Designing a minibinder against Phd_YefM

The target is Phd_YefM from Mycobacterium.

Target sequence: MEHTIGIGQLRGATCAYLRQVAAGESLYVKRRGRVVARIEAVPKGAPGGGTGQSVASPPHPVVVDLSHFRSHAGRYFDRVAAGESIVIVHQGGQLARISG

Starting binder: SNRLERIIRLSISHIERIIENLEKIDAKGGAKDEKLEDKIIAHLLKIFDLLYGEPELPGIKQALVNILNAMDDGAATPKETIRAFKRVKRALQ

Predicted complex (target, then binder):
């Protein structure tokens, strides 16, 4: 089931939303009424199950820990709007990726 | 004496710190100040943590989400944001 939320909603309950993502849901993030980003689980492999390089383009995602992301989310969504992608990590595990 | 009363008291204290820091931004003509912004966000997130799972204050939680959305959207001036936090403080009293 898809969810569309504001950045403030995400910041207010970050762990709960990322658990939904880990369970296979996609989240869409809106700013001023427009969807600006999608949050989804980090894929373990490419289509066909073979490669570990699921990011289609050469640019590496920005890696950020969960607590720092929650505290600075507006700035990270600014970077997503500029074409970057984000991977949220916690205790060494990848929790989610965010892309425009 | 009870958990709800403590949550209210601590939330009001955090709101007072938020307003103080917003007033400093306003005194500078609204100039961006990442250090003050970080303090404001840190206090606000502590209020969200206090309110987590608390059934008696759902209107307060929603009001704070609306303020944080407006801040994250870049849609509110310091004065507008101060007024919004003052309204939440009054609602807790």

All structures and outcomes here are computed predictions rather than measurements, and real binding may differ.

1. Binder Glu5, on helix 1, makes no lasting contact with the target. Does the replacement Glu5 to Gln improve recognition? Result: No, predicted recognition is about the same. Gln5 also stays clear of the target, so the charge here probably matters little. The starting design remains the parent, the design on which the next candidate is built.

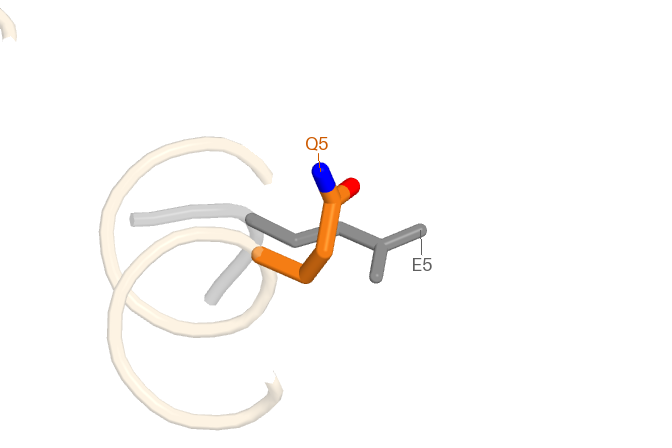
Binder Glu5 to Gln, with the old side chain gray and the new one orange; target residues, otherwise blue, are too distant to appear. In every panel, a dashed line is a polar contact in that particular model; some don't hold up in repeat predictions, and the text doesn't count them.

2. Binder Asp72, on helix 3, rests against target Ile7, forms a salt bridge with target Arg11 and hydrogen bonds through its backbone to target Arg31. Following Asp72 to Lys, how does the candidate compare with the parent? Result: It is predicted to bind far worse. No reliable bound arrangement emerges, plausibly because a positive side chain now faces arginines that suited a negative one. Asp72 stays.

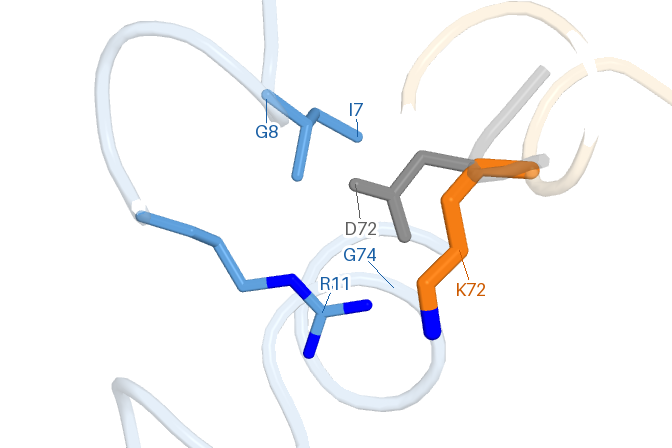
Binder Asp72 to Lys, overlaid on the parent's pose, with target Ile7, Gly8, Arg11 and Gly74.

3. Suppose the binder's salt bridge to target Arg11 meets a different replacement, Asp72 to His. What happens to binding? Result: It is expected to weaken greatly. His72 touches target Ile7 and Arg11 and hydrogen bonds to the latter, but the salt bridge is gone, and binder Leu45 loses its contact with that arginine. A mostly neutral ring seems a poor substitute for the carboxylate, and the parent is kept.

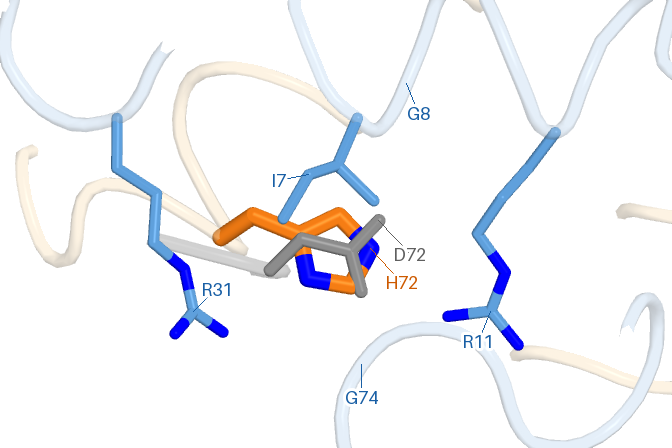
Binder Asp72 to His, with target Ile7, Gly8, Arg11, Arg31 and Gly74.

4. Binder Ile41, on helix 2, lies against target Arg11. Is the Ile41 to Val candidate better than the parent, worse or the same? Result: Worse, by prediction. Val41 touches target Ser71 instead. Valine is one carbon smaller and probably cannot reach as well along the arginine's nonpolar stem, so Ile41 is retained.

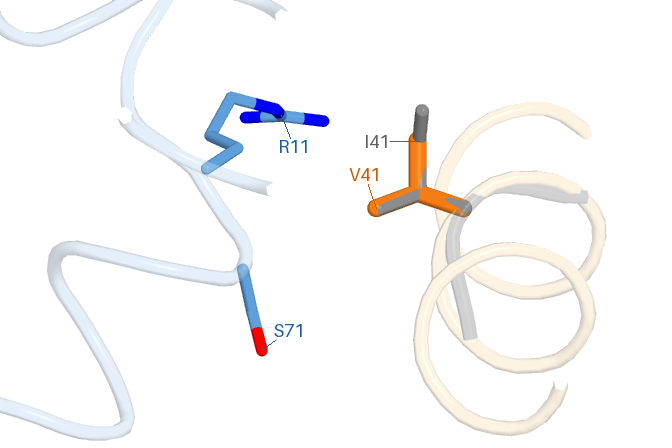
Binder Ile41 to Val, with target Arg11 and Ser71.

5. On binder helix 2, Asp38 pairs with target Arg75 and Phe48 covers target Gly12, while Tyr52, in a binder loop, grazes target Arg19. Do Asp38 to Asn, Phe48 to Tyr and Tyr52 to Glu together improve recognition? Result: No, modelled recognition worsens sharply. Asn38 only brushes target His72 and Arg75, Tyr48 still covers the glycine, and Glu52 finds no stable partner. Binder Glu34 picks up a salt bridge to target Arg75, but binder Asn69 loses its hydrogen bond to the backbone of target Gln9. Removing the charge at position 38 may contribute, although the replacements cannot be judged separately. None is kept.

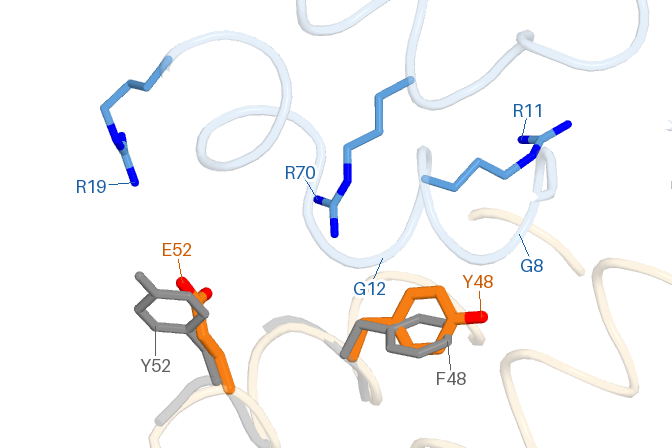
Binder Phe48 to Tyr and Tyr52 to Glu, with target Gly8, Arg11, Gly12, Arg19 and Arg70.

6. Binder Asn69, on helix 3, sits against target Gly8 and hydrogen bonds to the backbone of target Gly8 and Gln9. After Asn69 to Gln, how does binding compare with the parent's? Result: It is predicted to be worse. Gln69 touches target Gly6 and bonds to the backbone of target Ile7 and Gly8. Meanwhile binder Leu45 parts from target Arg11, and binder Asp72 loses its backbone hydrogen bond to target Arg31. The amide is preserved, so the extra length presumably disturbs the surrounding fit. The parent stands.

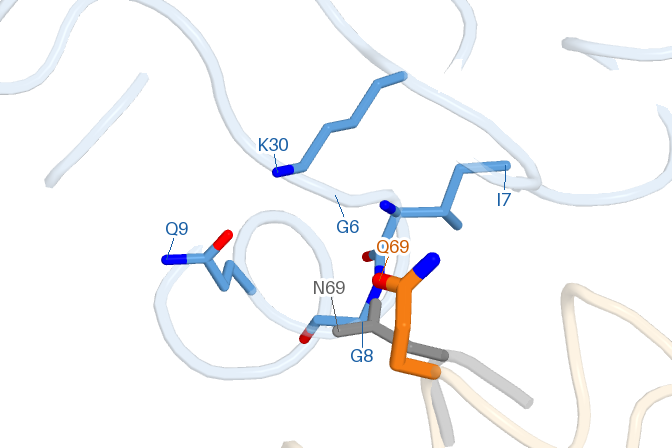
Binder Asn69 to Gln, with target Gly6, Ile7, Gly8, Gln9 and Lys30.

7. Suppose Asn69 to Arg is introduced at that same binder position, against the backbone of target Gly8 and Gln9. What becomes of binding? Result: The model expects it to be much weaker. Arg69 holds no steady contact, and the backbone bond from binder Asp72 to target Arg31 disappears again. A long, charged side chain is probably ill suited to so close an approach to the target's main chain. Asn69 stays.

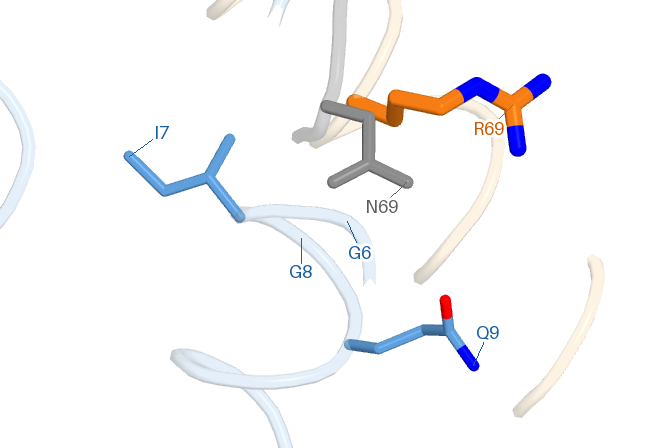
Binder Asn69 to Arg, with target Gly6, Ile7, Gly8 and Gln9.

8. On binder helix 2, Glu34 just reaches target Arg75 and Leu45 nestles against target Arg11 and Arg70; on helix 3, Val65 meets target Gln9. Is a candidate with Glu34 to Tyr, Leu45 to Glu and Val65 to Gln better, worse or the same? Result: Far worse in the prediction. It has no dependable placement on the target, so its contacts cannot be read. Losing leucine's nonpolar surface against the arginine stems is one possible cause, but nothing here isolates it. The parent is unchanged.

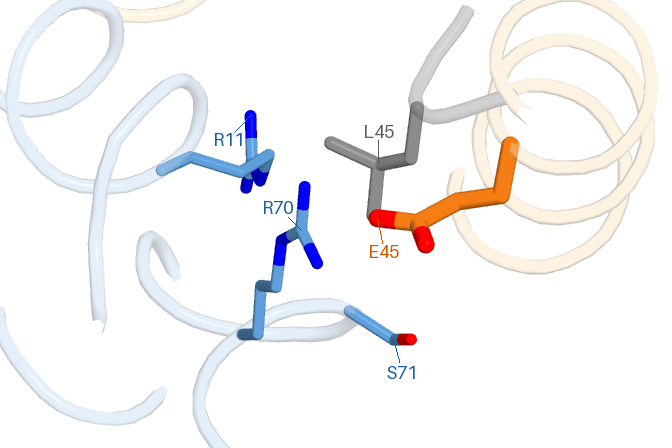
Binder Leu45 to Glu, with target Arg11, Arg70 and Ser71.

9. Binder Lys61, on helix 3, has no regular partner on the target. Does Lys61 to His confer better recognition? Result: Yes, predicted recognition improves. His61 settles against target Gly12 and hydrogen bonds to its backbone. Binder Leu45, Phe48 and Val65 gain contact with target Ser71, Arg11 and Gly8, respectively. In exchange, binder Asn69 loses its bond to the backbone of target Gln9, and binder Asp72 gives up its salt bridge to target Arg11 and its backbone bond to target Arg31. Glycine leaves the main chain exposed, which likely suits a flat ring that can also hydrogen bond. This candidate becomes the parent.

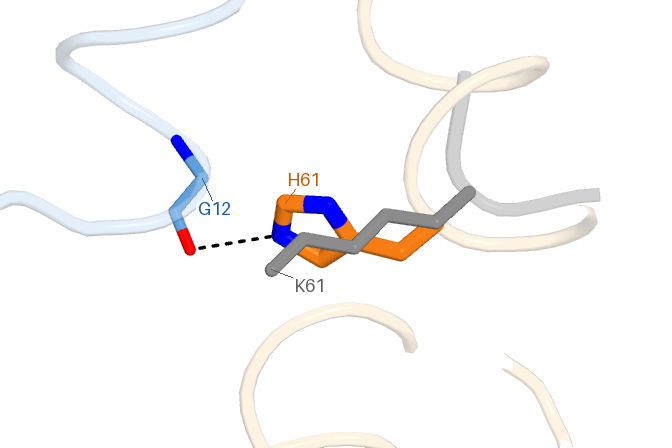
Binder Lys61 to His, with target Gly12.

10. Binder Ala31, in a loop, and Glu37, on helix 2, lack steady target contacts, while binder Phe48 now lies over target Arg11 and Gly12. Following Ala31 to Lys, Glu37 to Asp and Phe48 to Tyr, how does the candidate compare with the parent? Result: Its computed binding is far worse. Tyr48 keeps the ring's contacts, and Lys31 and Asp37 add none. Binder Asp72 switches its salt bridge from target Arg31 to Arg11, and the backbone of binder Asp73 gains a bond to target Arg32. Binder Val65 leaves target Gly8, and binder Asn69 loses a hydrogen bond to target Gln9. Aspartate favors helices less than glutamate does, which might matter, but the contacts single out no replacement. All three are dropped.

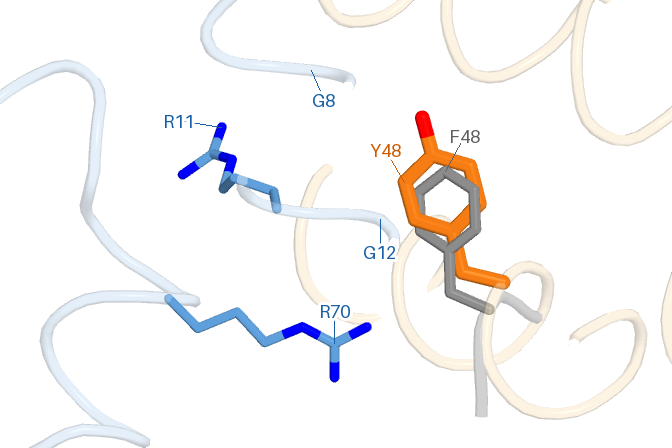
Binder Phe48 to Tyr, with target Gly8, Arg11, Gly12 and Arg70.

11. Binder Phe48 touches target Arg11 and Gly12, binder Leu68 on helix 3 touches target Gly8 and Arg11, and binder Val88 on helix 4 has no lasting target contact. Suppose Phe48 to Tyr, Leu68 to Asp and Val88 to Ala are introduced together. What happens to binding? Result: It is expected to improve. Asp68 stays against target Gly8 and forms a salt bridge with target Arg11. Tyr48 keeps the same neighbors, Ala88 remains out of contact, and the backbone of binder Asp73 gains a bond to target Arg32. Giving the arginine an acidic partner again is an attractive explanation, though Asp68 is not tested alone. Tyr48 also appears in candidates 5 and 10, so its presence evidently does not decide the outcome. All three replacements pass into the new parent.

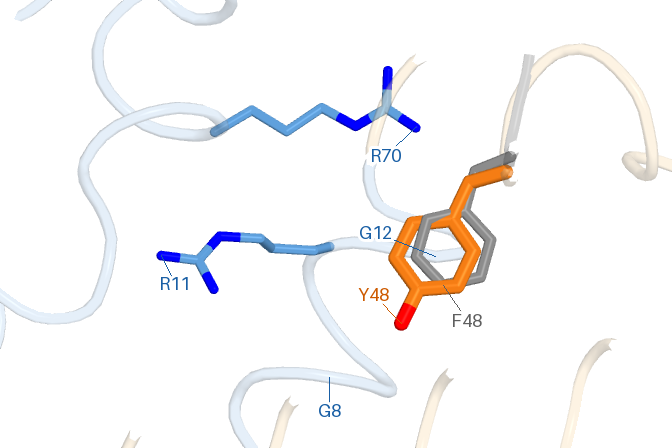
Binder Phe48 to Tyr in this candidate, with target Gly8, Arg11, Gly12 and Arg70.

12. Binder Thr81, on helix 4, makes no consistent contact with the target. Is the Thr81 to Ser candidate better, worse or the same? Result: Better, according to the model. Ser81 does not engage the target either, but binder Glu34 gains a salt bridge with target Arg75. The contacts do not explain how removing a methyl group here has that effect. Ser81 is carried forward.

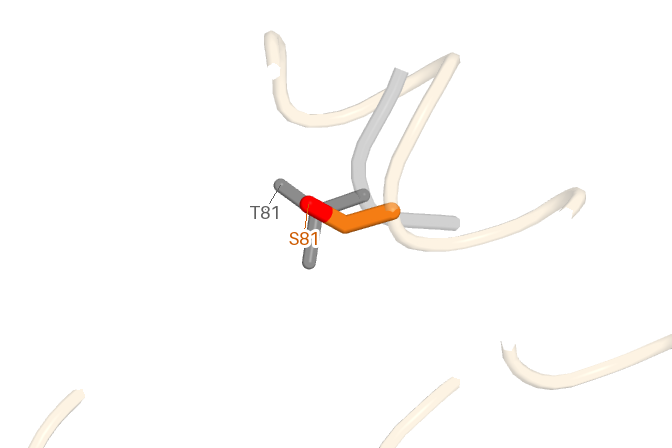
Binder Thr81 to Ser, with no target residue near enough to be drawn.

13. Binder Glu34 now leans on and pairs with target Arg75, and binder Leu45 fits against target Arg11, Arg70 and Ser71. Binder Asp73, on helix 3, touches target Arg32 and hydrogen bonds to its backbone. Do Glu34 to Phe, Leu45 to Thr and Asp73 to Pro improve recognition? Result: No, predicted recognition is much poorer. The model finds no convincing complex. Phenylalanine cannot form a salt bridge, threonine offers less nonpolar surface and proline can distort a helix, so any of them could contribute. The parent is kept.

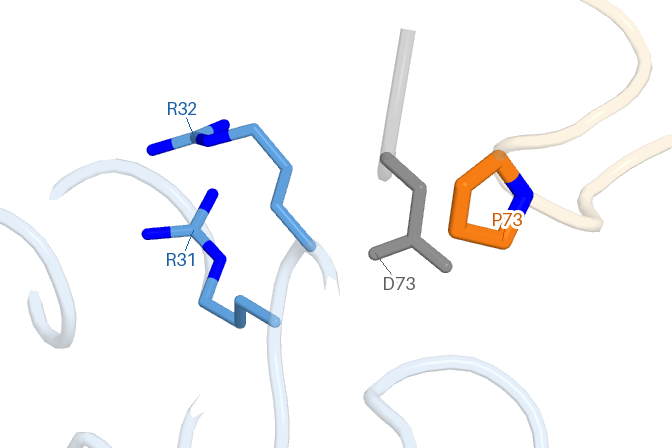
Binder Asp73 to Pro, overlaid on the parent's pose, with target Arg31 and Arg32.

14. Binder Val65 rests against target Gly8 and Gln9. After Val65 to Gln alone, how does binding compare with the parent's? Result: It is predicted to be comparable. Gln65 keeps those neighbors and reaches target Gly12, while binder Glu34 loses its salt bridge to target Arg75. This tolerance hints that the other replacements caused the drop in candidate 8, although that had a different parent. Val65 stays.

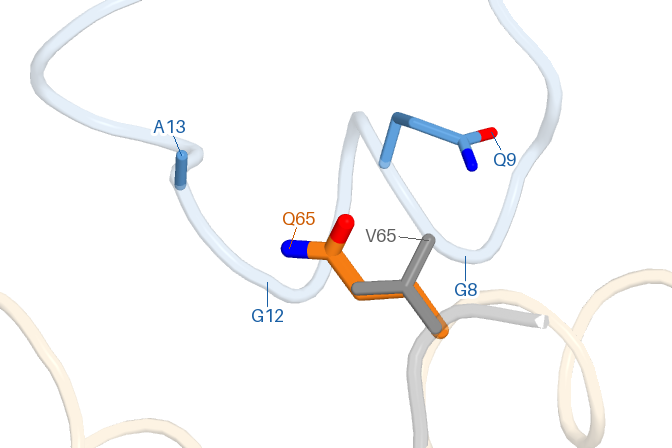
Binder Val65 to Gln, with target Gly8, Gln9, Gly12 and Ala13.

15. Binder Tyr48 spreads its ring over target Arg11 and Gly12. Suppose the replacement is Tyr48 to Asp. What happens to binding? Result: It is expected to weaken severely. No trustworthy pose remains. Even with an arginine nearby, a small acid probably cannot replace the broad surface that either aromatic ring lays over the glycine. Tyr48 is retained.

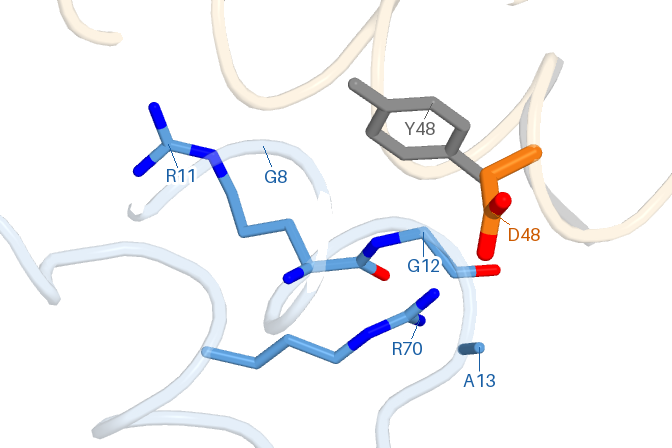
Binder Tyr48 to Asp, overlaid on the parent's pose, with target Gly8, Arg11, Gly12, Ala13 and Arg70.

16. Binder Asn69 now touches target Gly6 and hydrogen bonds to target Gln9 and to the backbone of target Ile7 and Gly8. Is the Asn69 to Thr candidate better, worse or the same? Result: Far worse, as computed. Thr69 keeps no stable hold on the target. Together with the glutamine and arginine results, this suggests that the site calls for an amide at exactly asparagine's reach. The parent stands.

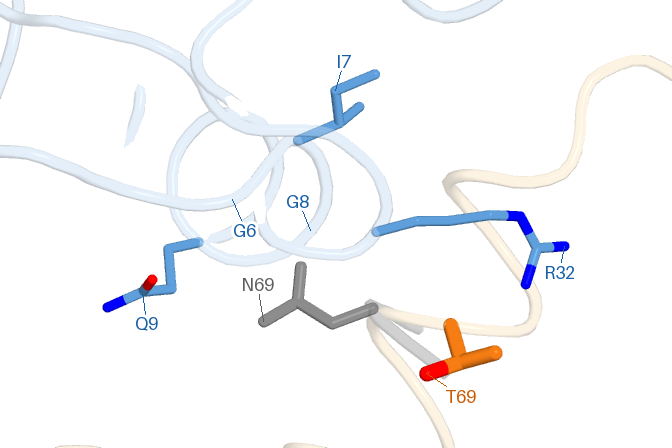
Binder Asn69 to Thr, with target Gly6, Ile7, Gly8, Gln9 and Arg32.

17. Binder Asp49, on helix 2, forms a salt bridge with target Arg70. Does Asp49 to Gln confer better recognition? Result: No, modelled recognition falls steeply. Gln49 has no lasting target contact, and the binder docks differently. The charge pair likely helps hold helix 2 in position, and Asp49 stays.

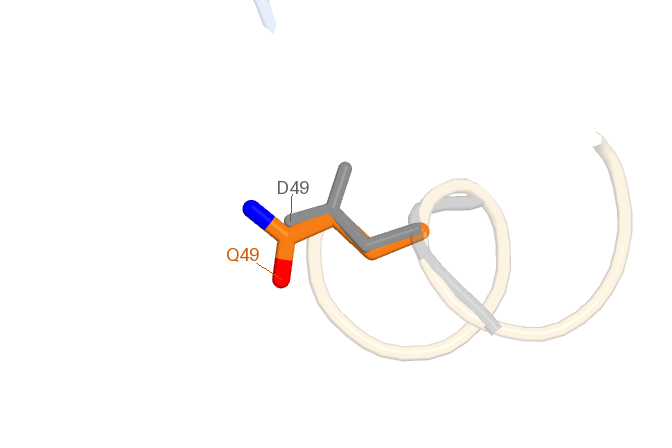
Binder Asp49 to Gln, with the parent overlaid on the new pose and no target residue near enough to be drawn.

The best design overall is candidate 12, which carries Phe48 to Tyr, Lys61 to His, Leu68 to Asp, Thr81 to Ser and Val88 to Ala. It is predicted to bind far better than the starting design, and its interface is modelled with confidence.

Final binder: SNRLERIIRLSISHIERIIENLEKIDAKGGAKDEKLEDKIIAHLLKIYDLLYGEPELPGIHQALVNIDNAMDDGAATPKESIRAFKRAKRALQ

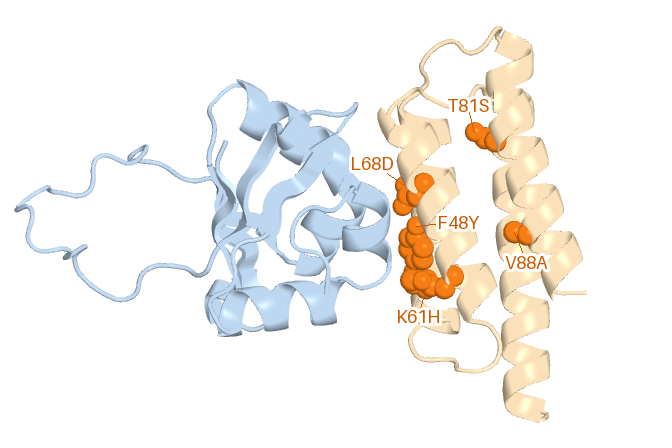
The whole final complex, with the target pale blue, the binder pale orange and the side chains that differ from the start as orange spheres.

What, then, does this target want from a binder? The predictions favor acidic side chains on helices 2 and 3, facing its arginines. Binder Glu34 and Asp38 pair with target Arg75, and binder Asp49, Asp68 and Asp72 pair with target Arg70, Arg11 and Arg31, respectively, while binder Asp73 bonds to the backbone of target Arg32. The evidence is most direct at binder positions 49 and 72, where single replacements remove the acid.

The predictions also favor a close fit to the target stretch from Gly6 to Gly12. On the binder, that means asparagine at 69 and histidine at 61 for hydrogen bonds to the exposed backbone, and an aromatic ring at 48, while 65 accepts valine or glutamine. Nonpolar side chains appear to suit the arginine stems, with isoleucine at 41 and, less certainly, leucine at 45. Serine at 81 is favored for reasons the contacts leave open.

The changes to avoid, by these predictions, are neutralizing the acid at binder position 49, neutralizing or reversing it at 72, altering the side chain at 69, shortening it at 41 and trading the ring at 48 for a small acid. Even on this arginine-rich surface, negative charge seems to help only where the shape also fits.